# Mutations in an antibody Fv designed against a STAS domain-containing protein

## Sequences and binding site

Target, a STAS domain-containing protein from Acidithiobacillaceae: MPAEATWERDSGGGLLLCGDWRLRPLDQVLRRGAGSLLRQRWEYLSFTKVTALDSATLAFVLDWQSAQRALGSPAELRDPPQTLLDLAKLYGLTQLWQENIHA

Starting Fv, heavy and light variable domains: VH: QVQLVQSGAEVKKPGSSVKVSCKASGGTSKRYYLSWVRQAPGQGLEWMGGIYGKNGVANYAQKFQGRVTITADESTSTAYMELSSLRSEDTAVYYCARGNGGVPPDDNQVWGKGTTVTVSS VL: QSVLTQPPSVSAAPGQKVTISCSGSSSNIEDNLVSWYQQLPGTAPKLLIYDDDKRPSGIPDRFSGSKSGTSATLGITGLQTGDEADYYCGTDDVNKPLGWVFGGGTKLTVL

Backbone model:
């Protein structure tokens, strides 16, 4: 089956990422409303339904957090997979996330 | 179900200011975004700005930047929109609208009934 | 003038289907989520569609939204006389950060 990225509004005001958020599926979902995912104010970003990710996913997360901080959001990350945390370590970015990661 | 109750109609002279209130009842969530939208007689809808109630961060349409101030008082569940340097073109019905997300609406959006502001000399 | 273009009016008979278009650009409709609002005469607007094609609770499924490229469409089937209203589209614009825009509105007449 083709890899697909989708998203949902979580009941707590969070953005829930669903499915495969690697480069190709990520690019496809971004072409269909990406501006609103960044320009809306979200309370958190949740990874509970993410099935796959890569460095493109990390880049999106950083862009999302930057946009959310400009909107006054704490830009929380919820349930980040270990692979995302490992990528952040690899790029020296864990300081940016220490205050905003929740299980 | 959240209901929004707005303050009563206002008649103002050019150059003055108006402050319209929007009180929420029936809800307990502090995670909301409240927008102000106006509609001049016979015209369409025009977004003015909004505020995230929990932390008081406000956003404004460029057209109104410098003339509009949007605030919220969590203790009374009331948001306010103050428009200064009023002109006859500011005659309109002013609506508040509230939802859970940012500027775009979501499943829980509700609207107040509107406050008529008339600016005449 | 609005950057989102809607026809000034549309009409159809009871029981029929009507569509209302909203034309914009890549910076607004194509890249962002579109909403639709109904304003019955003398009343506040009401949300009909959000996130391009989702209905809030209480909105019947005869109202639908869709988007293709830089154009969005509100569909209404099984028209009723109570559907006579003004209809507005709305969305973000990437060139106007933190800004929301509405279309100019479409008056629906049910004949």
């Amino acid at each position: 089956m083709p890899a697909e990225a989708t998203w949902e509004r979580d009941s707590g005001g969070g953005l829930l990422l669903c499915g495969d958020w690697r480069l190709r599926p990520l690019d496809q979902v971004l072409r269909r409303g990406a501006g609103s995912l960044l320009r809306q104010r979200w309370e958190y970003l949740s990874f509970t339904k993410v099935t796959a990710l890569d460095s493109a996913t990390l880049a999106f997360v950083l862009d999302w957090q930057s946009a959310q901080r400009a909107l006054g959001s704490p830009a929380e990350l919820r349930d980040p997979p270990q692979t995302l945390l490992d990528l952040a370590k690899l790029y020296g970015l864990t300081q940016l996330w220490q205050e905003n990661i929740h299980a | 179900q959240v209901q929004l109750v707005q303050s009563g109609a206002e008649v103002k002279k050019p150059g003055s200011s108006v402050k319209v209130s929007c009180k929420a009842s029936g809800g307990t969530s502090k995670r909301y975004y409240l927008s102000w939208v106006r509609q001049a007689p016979g015209q369409g809808l025009e977004w003015m700005g909004g505020i995230y109630g929990k932390n008081g961060v406000a956003n404004y349409a460029q057209k109104f930047q410098g003339r509009v101030t949007i605030t919220a008082d969590e203790s009374t569940s009331t948001a306010y929109m103050e428009l200064s340097s009023l002109r006859s073109e500011d005659t309109a019905v002013y609506y508040c609208a509230r939802g859970n997300g940012g500027v775009p609406p979501d499943d829980n959006q509700v609207w107040g009934k509107g406050t008529t502001v008339t600016v005449s000399s | 003038q609005s950057v989102l273009t809607q026809p000034p009016s549309v009409s159809a008979a009871p029981g029929q289907k009507v569509t209302i278009s909203c034309s914009g650009s890549s910076s607004n409709i194509e890249d962002n989520l579109v909403s639709w609002y109904q304003q019955l005469p003398g009343t506040a607007p009401k949300l009909l569609i959000y996130d391009d094609d989702k209905r809030p609770s209480g909105i019947p499924d005869r109202f639908s939204g869709s988007k293709s490229g830089t154009s969005a469409t509100l569909g209404i089937t099984g028209l009723q006389t109570g559907d006579e209203a003004d209809y507005y589209c709305g969305t973000d614009d990437v060139n106007k950060p933190l800004g929301w825009v509405f279309g100019g509105g479409t008056k629906l007449t049910v004949l």

The site comprised target strand residues including Trp7 and Arg9, a helical stretch including Arg31, Arg32, Ser36 and Arg39, and the loop from Gln40 to Glu43. Initially, the heavy chain lay mainly against that loop and the light chain against the strand and helical residues.

All structures and effects came from computational prediction, and none was measured. Each mutant was compared with the baseline, the best design up to that point. Numbering is sequential along each chain, and antibody residues are labelled heavy or light.

## Heavy Asn55Met

Provided heavy Asn55Met was present, the predicted hold on the target loosened greatly. In CDR-H2, the asparagine had hydrogen-bonded to the backbone of target Gly72. The mutant had no reliable pose, possibly because a longer, nonpolar side chain suited this polar spot poorly.

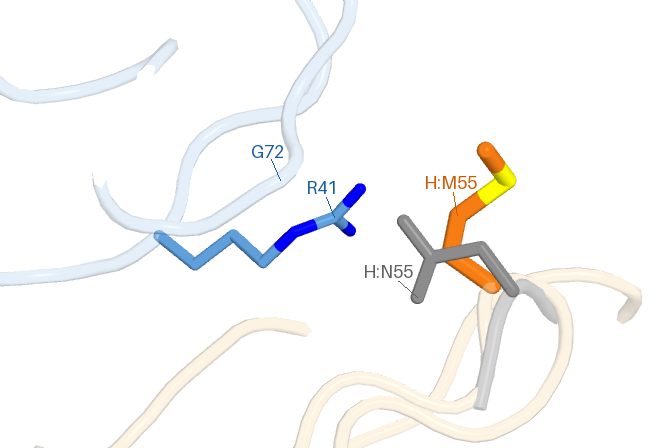
Heavy Asn55Met overlaid on the earlier pose near target Arg41 and Gly72, with the old side chain gray, the new one orange and target residues blue. Dashes in these pictures mark polar contacts in a single prediction; the text goes by what most predictions agree on, which may be fewer bonds.

## Heavy Tyr52Gln

Heavy Tyr52Gln yielded a binder predicted to grip far less firmly than the baseline. This CDR-H2 tyrosine had rested against target Arg41 and hydrogen-bonded to Glu43. Glutamine can form hydrogen bonds but offers arginine no aromatic face, which may explain why the mutant could not be placed confidently.

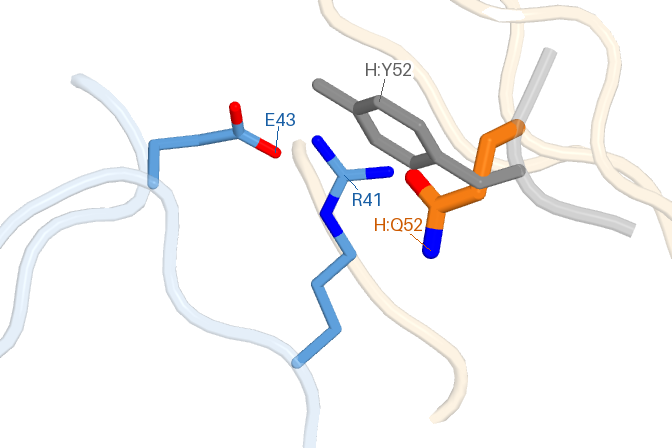
Heavy Tyr52Gln beside target Arg41 and Glu43.

## Heavy Arg31Lys

Predicted affinity for the heavy Arg31Lys mutant fell steeply. The CDR-H1 arginine had lain against target Glu43, and no dependable pose emerged with lysine. Since the charge was conserved, arginine's reach or its flat guanidinium group probably mattered.

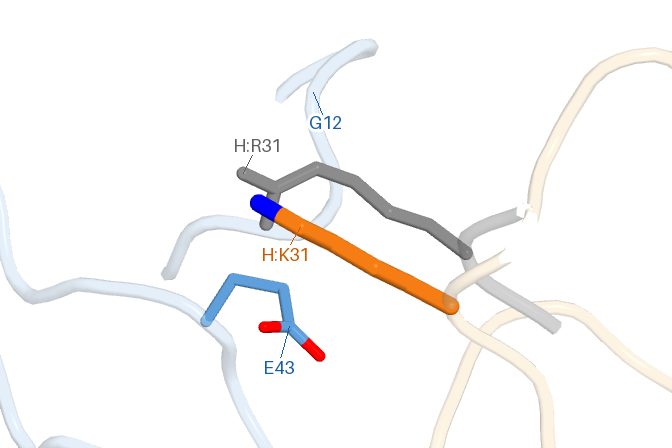
Heavy Arg31Lys with target Gly12 and Glu43.

## Heavy Gly101Asn + light Asp52Asn

With heavy Gly101Asn + light Asp52Asn, the modelled hold tightened. In CDR-H3, the glycine had only grazed target Arg41, whereas asparagine lightly touched Gly13 and Gln40 through Trp42. In CDR-L2, marginal contact with target Arg32 became a hydrogen bond to its backbone, plausibly because an amide can donate a hydrogen bond where a carboxylate cannot. Heavy Lys54 also gained a salt bridge to target Glu43. Neither mutation could be credited separately, and both entered the baseline.

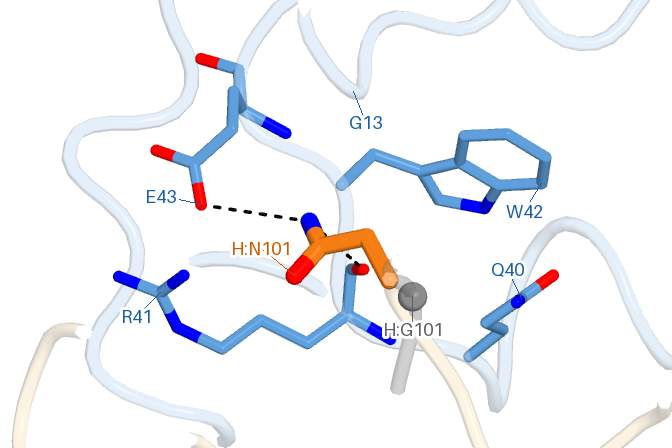
Heavy Gly101Asn beside target Gly13, Gln40, Arg41, Trp42 and Glu43.

## Light Leu33Ala

Light Leu33Ala gave a binder expected to grip less firmly. The CDR-L1 leucine had packed against target Trp7, Gly33 and Ser36, with a backbone hydrogen bond to Ser36. The mutant adopted a different pose, in which alanine met target Arg9 instead. A methyl group was presumably too small to fill the original space.

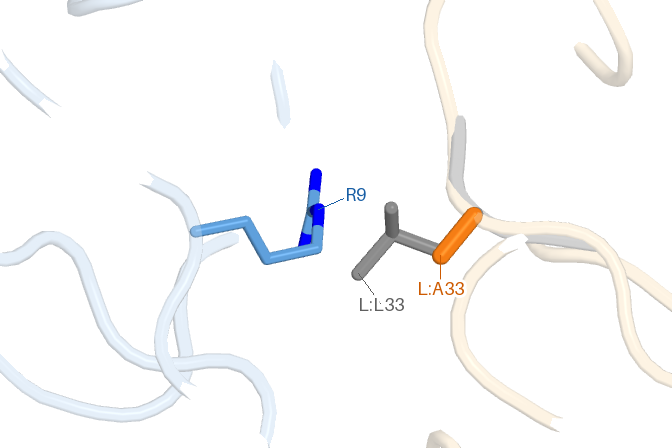
Light Leu33Ala near target Arg9, with the old binder overlaid on the new pose.

## Light Asp51Leu

Predicted affinity dropped sharply for light Asp51Leu. This CDR-L2 aspartate had formed a salt bridge with target Arg9 while contacting Trp7. Leucine is similar in size but uncharged, and the lack of a credible pose suggested that the charge pairing was important.

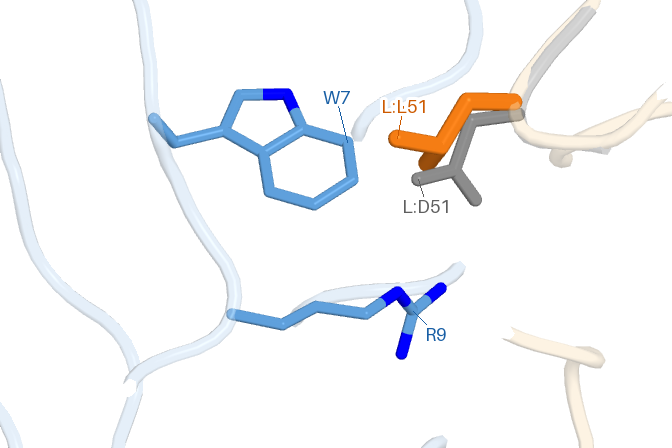
Light Asp51Leu overlaid on the earlier pose beside target Trp7 and Arg9.

## Heavy Tyr52Phe + heavy Val103Asp

When heavy Tyr52Phe + heavy Val103Asp were present, the computed hold became much looser. The tyrosine had packed against target Arg41 and, in this baseline, hydrogen-bonded to its backbone, while the CDR-H3 valine had only brushed Gln40. No trustworthy pose remained. The missing hydroxyl, the added charge or both could have been responsible.

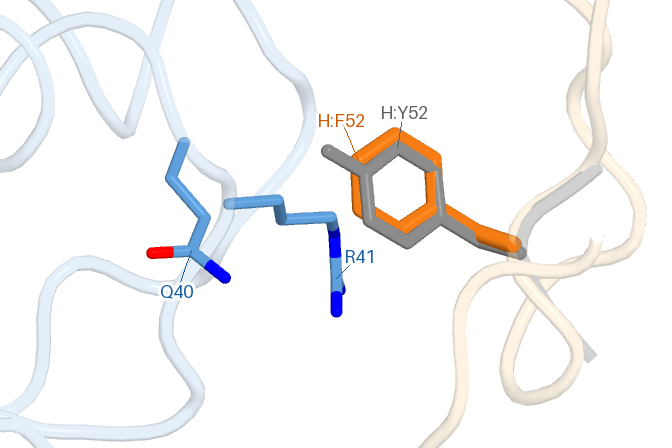
Heavy Tyr52Phe overlaid on the earlier pose near target Gln40 and Arg41.

## Heavy Asn55Asp

Heavy Asn55Asp yielded a binder predicted to grip far more firmly. By this stage the asparagine made only glancing contact with target Arg41, Leu71 and Gly72, whereas aspartate formed a salt bridge with Arg41. Backbone hydrogen bonds also appeared between heavy Asn101 and target Arg41 and between light Glu30 and target Gly33, although light Val94 lost its packing against target Arg39. Together with the methionine result, this suggested a preference for a short, acidic side chain. The mutation joined the baseline.

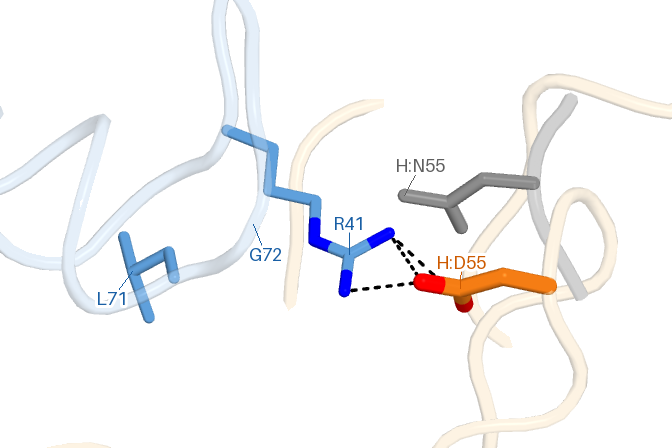
Heavy Asn55Asp with target Arg41, Leu71 and Gly72.

## Heavy Asn101Glu + light Asp51Ile

Predicted affinity for heavy Asn101Glu + light Asp51Ile declined severely, and the pose became uncertain. Heavy Asn101 had packed against target Gln40 and Trp42 and hydrogen-bonded to the Arg41 backbone. Glutamate lacks its amide donor, and isoleucine could not replace the light Asp51 salt bridge to target Arg9. Given the earlier leucine result, the light-chain mutation might have sufficed, leaving the effect of glutamate unresolved.

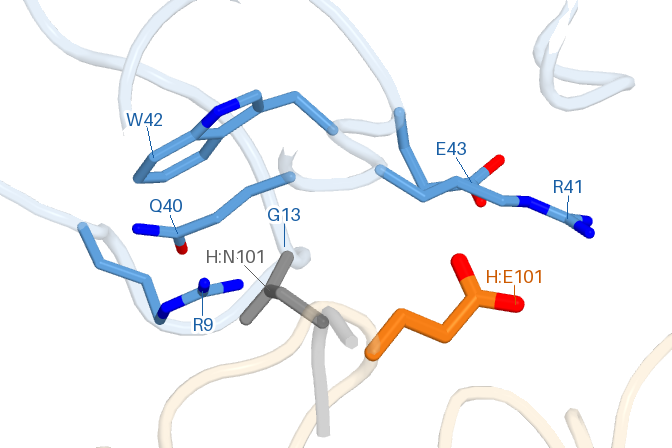
Heavy Asn101Glu among target Arg9, Gln40, Arg41 and Trp42.

## Light Lys96Thr

With light Lys96Thr in place, the predicted hold stayed about the same. Neither residue at this CDR-L3 position made persistent contact with the target. Elsewhere, light Asp51 and Lys54 gained hydrogen bonds to target Trp7, and light Leu33 reached target Leu37, while CDR-L1 lost backbone hydrogen bonds to target Gly33, Gly35 and Ser36. These shifts may have cancelled out, and the baseline kept lysine.

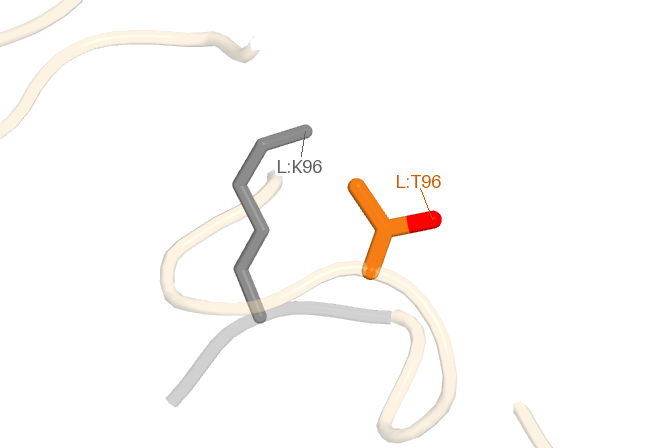
Light Lys96Thr, with the old binder overlaid on the new pose and no target residue near enough to draw.

## Light Asp51Phe

Light Asp51Phe produced a binder expected to grip much less firmly, with no convincing pose. An aromatic ring might in principle stack against target Trp7 or Arg9, but it apparently could not substitute for the aspartate's salt bridge. As with leucine and isoleucine, loss of the negative charge was a likely cause.

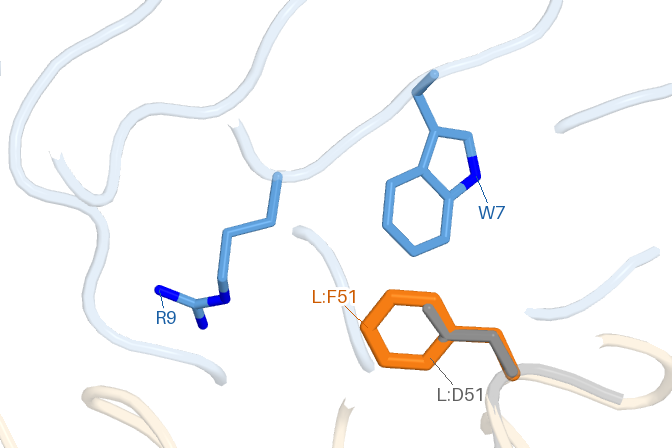
Light Asp51Phe beside target Trp7 and Arg9.

## Light Asn32Gly

Predicted affinity rose for light Asn32Gly. The CDR-L1 asparagine had hydrogen-bonded to target Ser36 and Arg39, whereas glycine only skimmed Arg32, Gly33 and Ser36. Light Glu30, however, gained a salt bridge to target Arg31, and new hydrogen bonds joined heavy Asn101 to target Arg9 and light Asp51 to target Trp7. The heavy Lys54 salt bridge and CDR-L1 backbone bonds to target Gly33 and Gly35 were lost. Glycine may have let the loop settle more favorably, and it was carried into the baseline.

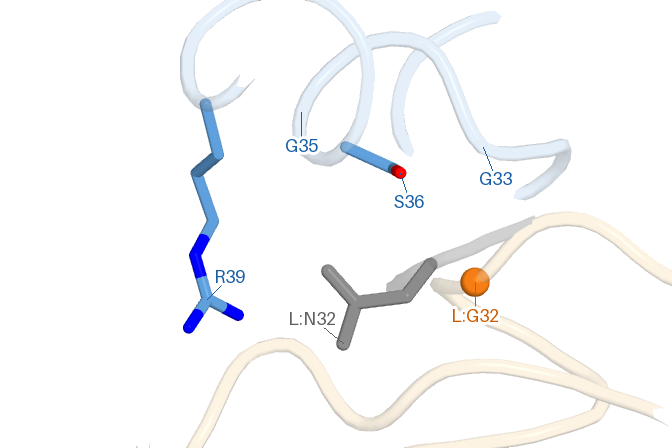
Light Asn32Gly with target Gly33, Gly35, Ser36 and Arg39.

## Light Leu33Tyr

Once light Leu33Tyr was introduced, the modelled hold weakened greatly. Tyrosine kept leucine's contacts, hydrogen-bonded to target Trp7 and extended to Arg32, Ala34 and Leu37. Salt bridges also formed from heavy Lys54 to target Glu43 and from light Asp92 to target Arg39. However, light Glu30 and Asp31 lost their salt bridges to target Arg31, perhaps because the larger ring displaced CDR-L1. With the alanine result, this pointed to a space best filled by a medium-sized side chain.

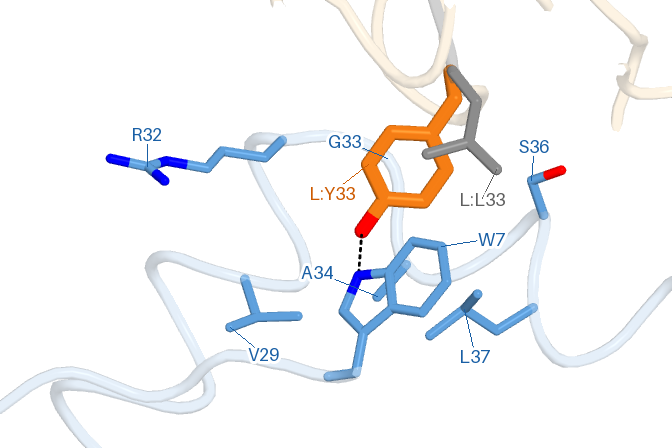
Light Leu33Tyr among target Trp7, Arg32, Gly33, Ala34, Ser36 and Leu37.

## Heavy Arg31Lys + light Tyr50Asp

Heavy Arg31Lys + light Tyr50Asp yielded a far less firm predicted grip. Arginine had packed against target Gly13 and Glu43, but lysine merely grazed Gly12. The framework tyrosine had lightly touched target Arg9, and aspartate found no stable partner. CDR-H3 also lost contacts with target Arg9, Arg41 and Trp42. The outcome agreed with that of heavy Arg31Lys alone, so the aspartate's contribution remained unclear.

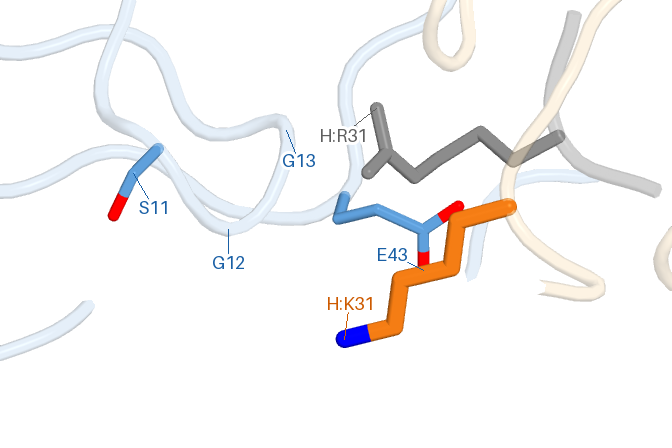
Heavy Arg31Lys near target Ser11, Gly12, Gly13 and Glu43.

## Heavy Arg31Ser + light Asp53Phe

Predicted affinity for heavy Arg31Ser + light Asp53Phe went down substantially. Serine scarcely reached target Gly12, Gly13 and Glu43, and in CDR-L2 phenylalanine replaced a salt bridge to target Arg32 with packing alone. Light Glu30 and Asp31 again lost their pairing with target Arg31. Either mutation could have driven the decline.

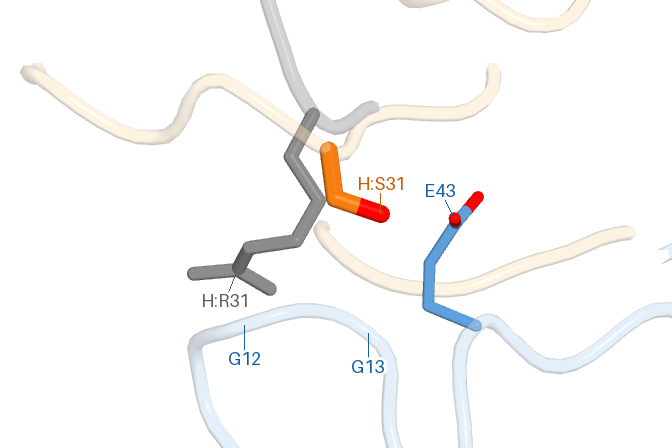
Heavy Arg31Ser near target Gly12, Gly13 and Glu43, with the old binder overlaid on the new pose.

## Final design

The best design combined heavy Asn55Asp + heavy Gly101Asn + light Asn32Gly + light Asp52Asn. Its interface was modelled with confidence, and its predicted binding far exceeded that of the starting Fv.

Final Fv: VH: QVQLVQSGAEVKKPGSSVKVSCKASGGTSKRYYLSWVRQAPGQGLEWMGGIYGKDGVANYAQKFQGRVTITADESTSTAYMELSSLRSEDTAVYYCARGNNGVPPDDNQVWGKGTTVTVSS VL: QSVLTQPPSVSAAPGQKVTISCSGSSSNIEDGLVSWYQQLPGTAPKLLIYDNDKRPSGIPDRFSGSKSGTSATLGITGLQTGDEADYYCGTDDVNKPLGWVFGGGTKLTVL

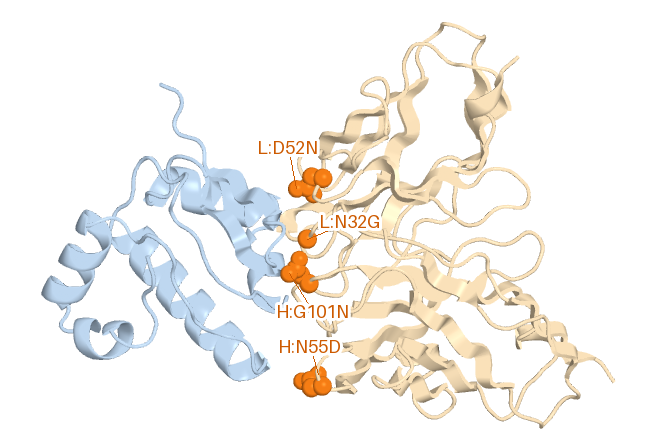
The final complex, with the target pale blue, the binder pale orange and side chains that differ from the start as orange spheres.

## What the predictions favored

The predictions favored acidic side chains placed against the target's arginines: light Asp51 at Arg9, heavy Asp55 at Arg41, light Glu30 and Asp31 at Arg31, and light Asp53 at Arg32. Single mutations directly supported the first two pairings. Neutral amides at heavy 101 and light 52, favored as a pair, bonded to the target backbone, while CDR-L3 engaged target Ser36 and Arg39.

Shape also mattered. The preferred residues were arginine at heavy 31 against target Gly13 and Glu43, tyrosine at heavy 52 against target Arg41, leucine at light 33 between target Trp7 and Ser36, and glycine at light 32. The predictions argued against hydrophobic residues at light 51, methionine at heavy 55, glutamine at heavy 52, even the conservative lysine at heavy 31, and a much smaller or larger side chain at light 33.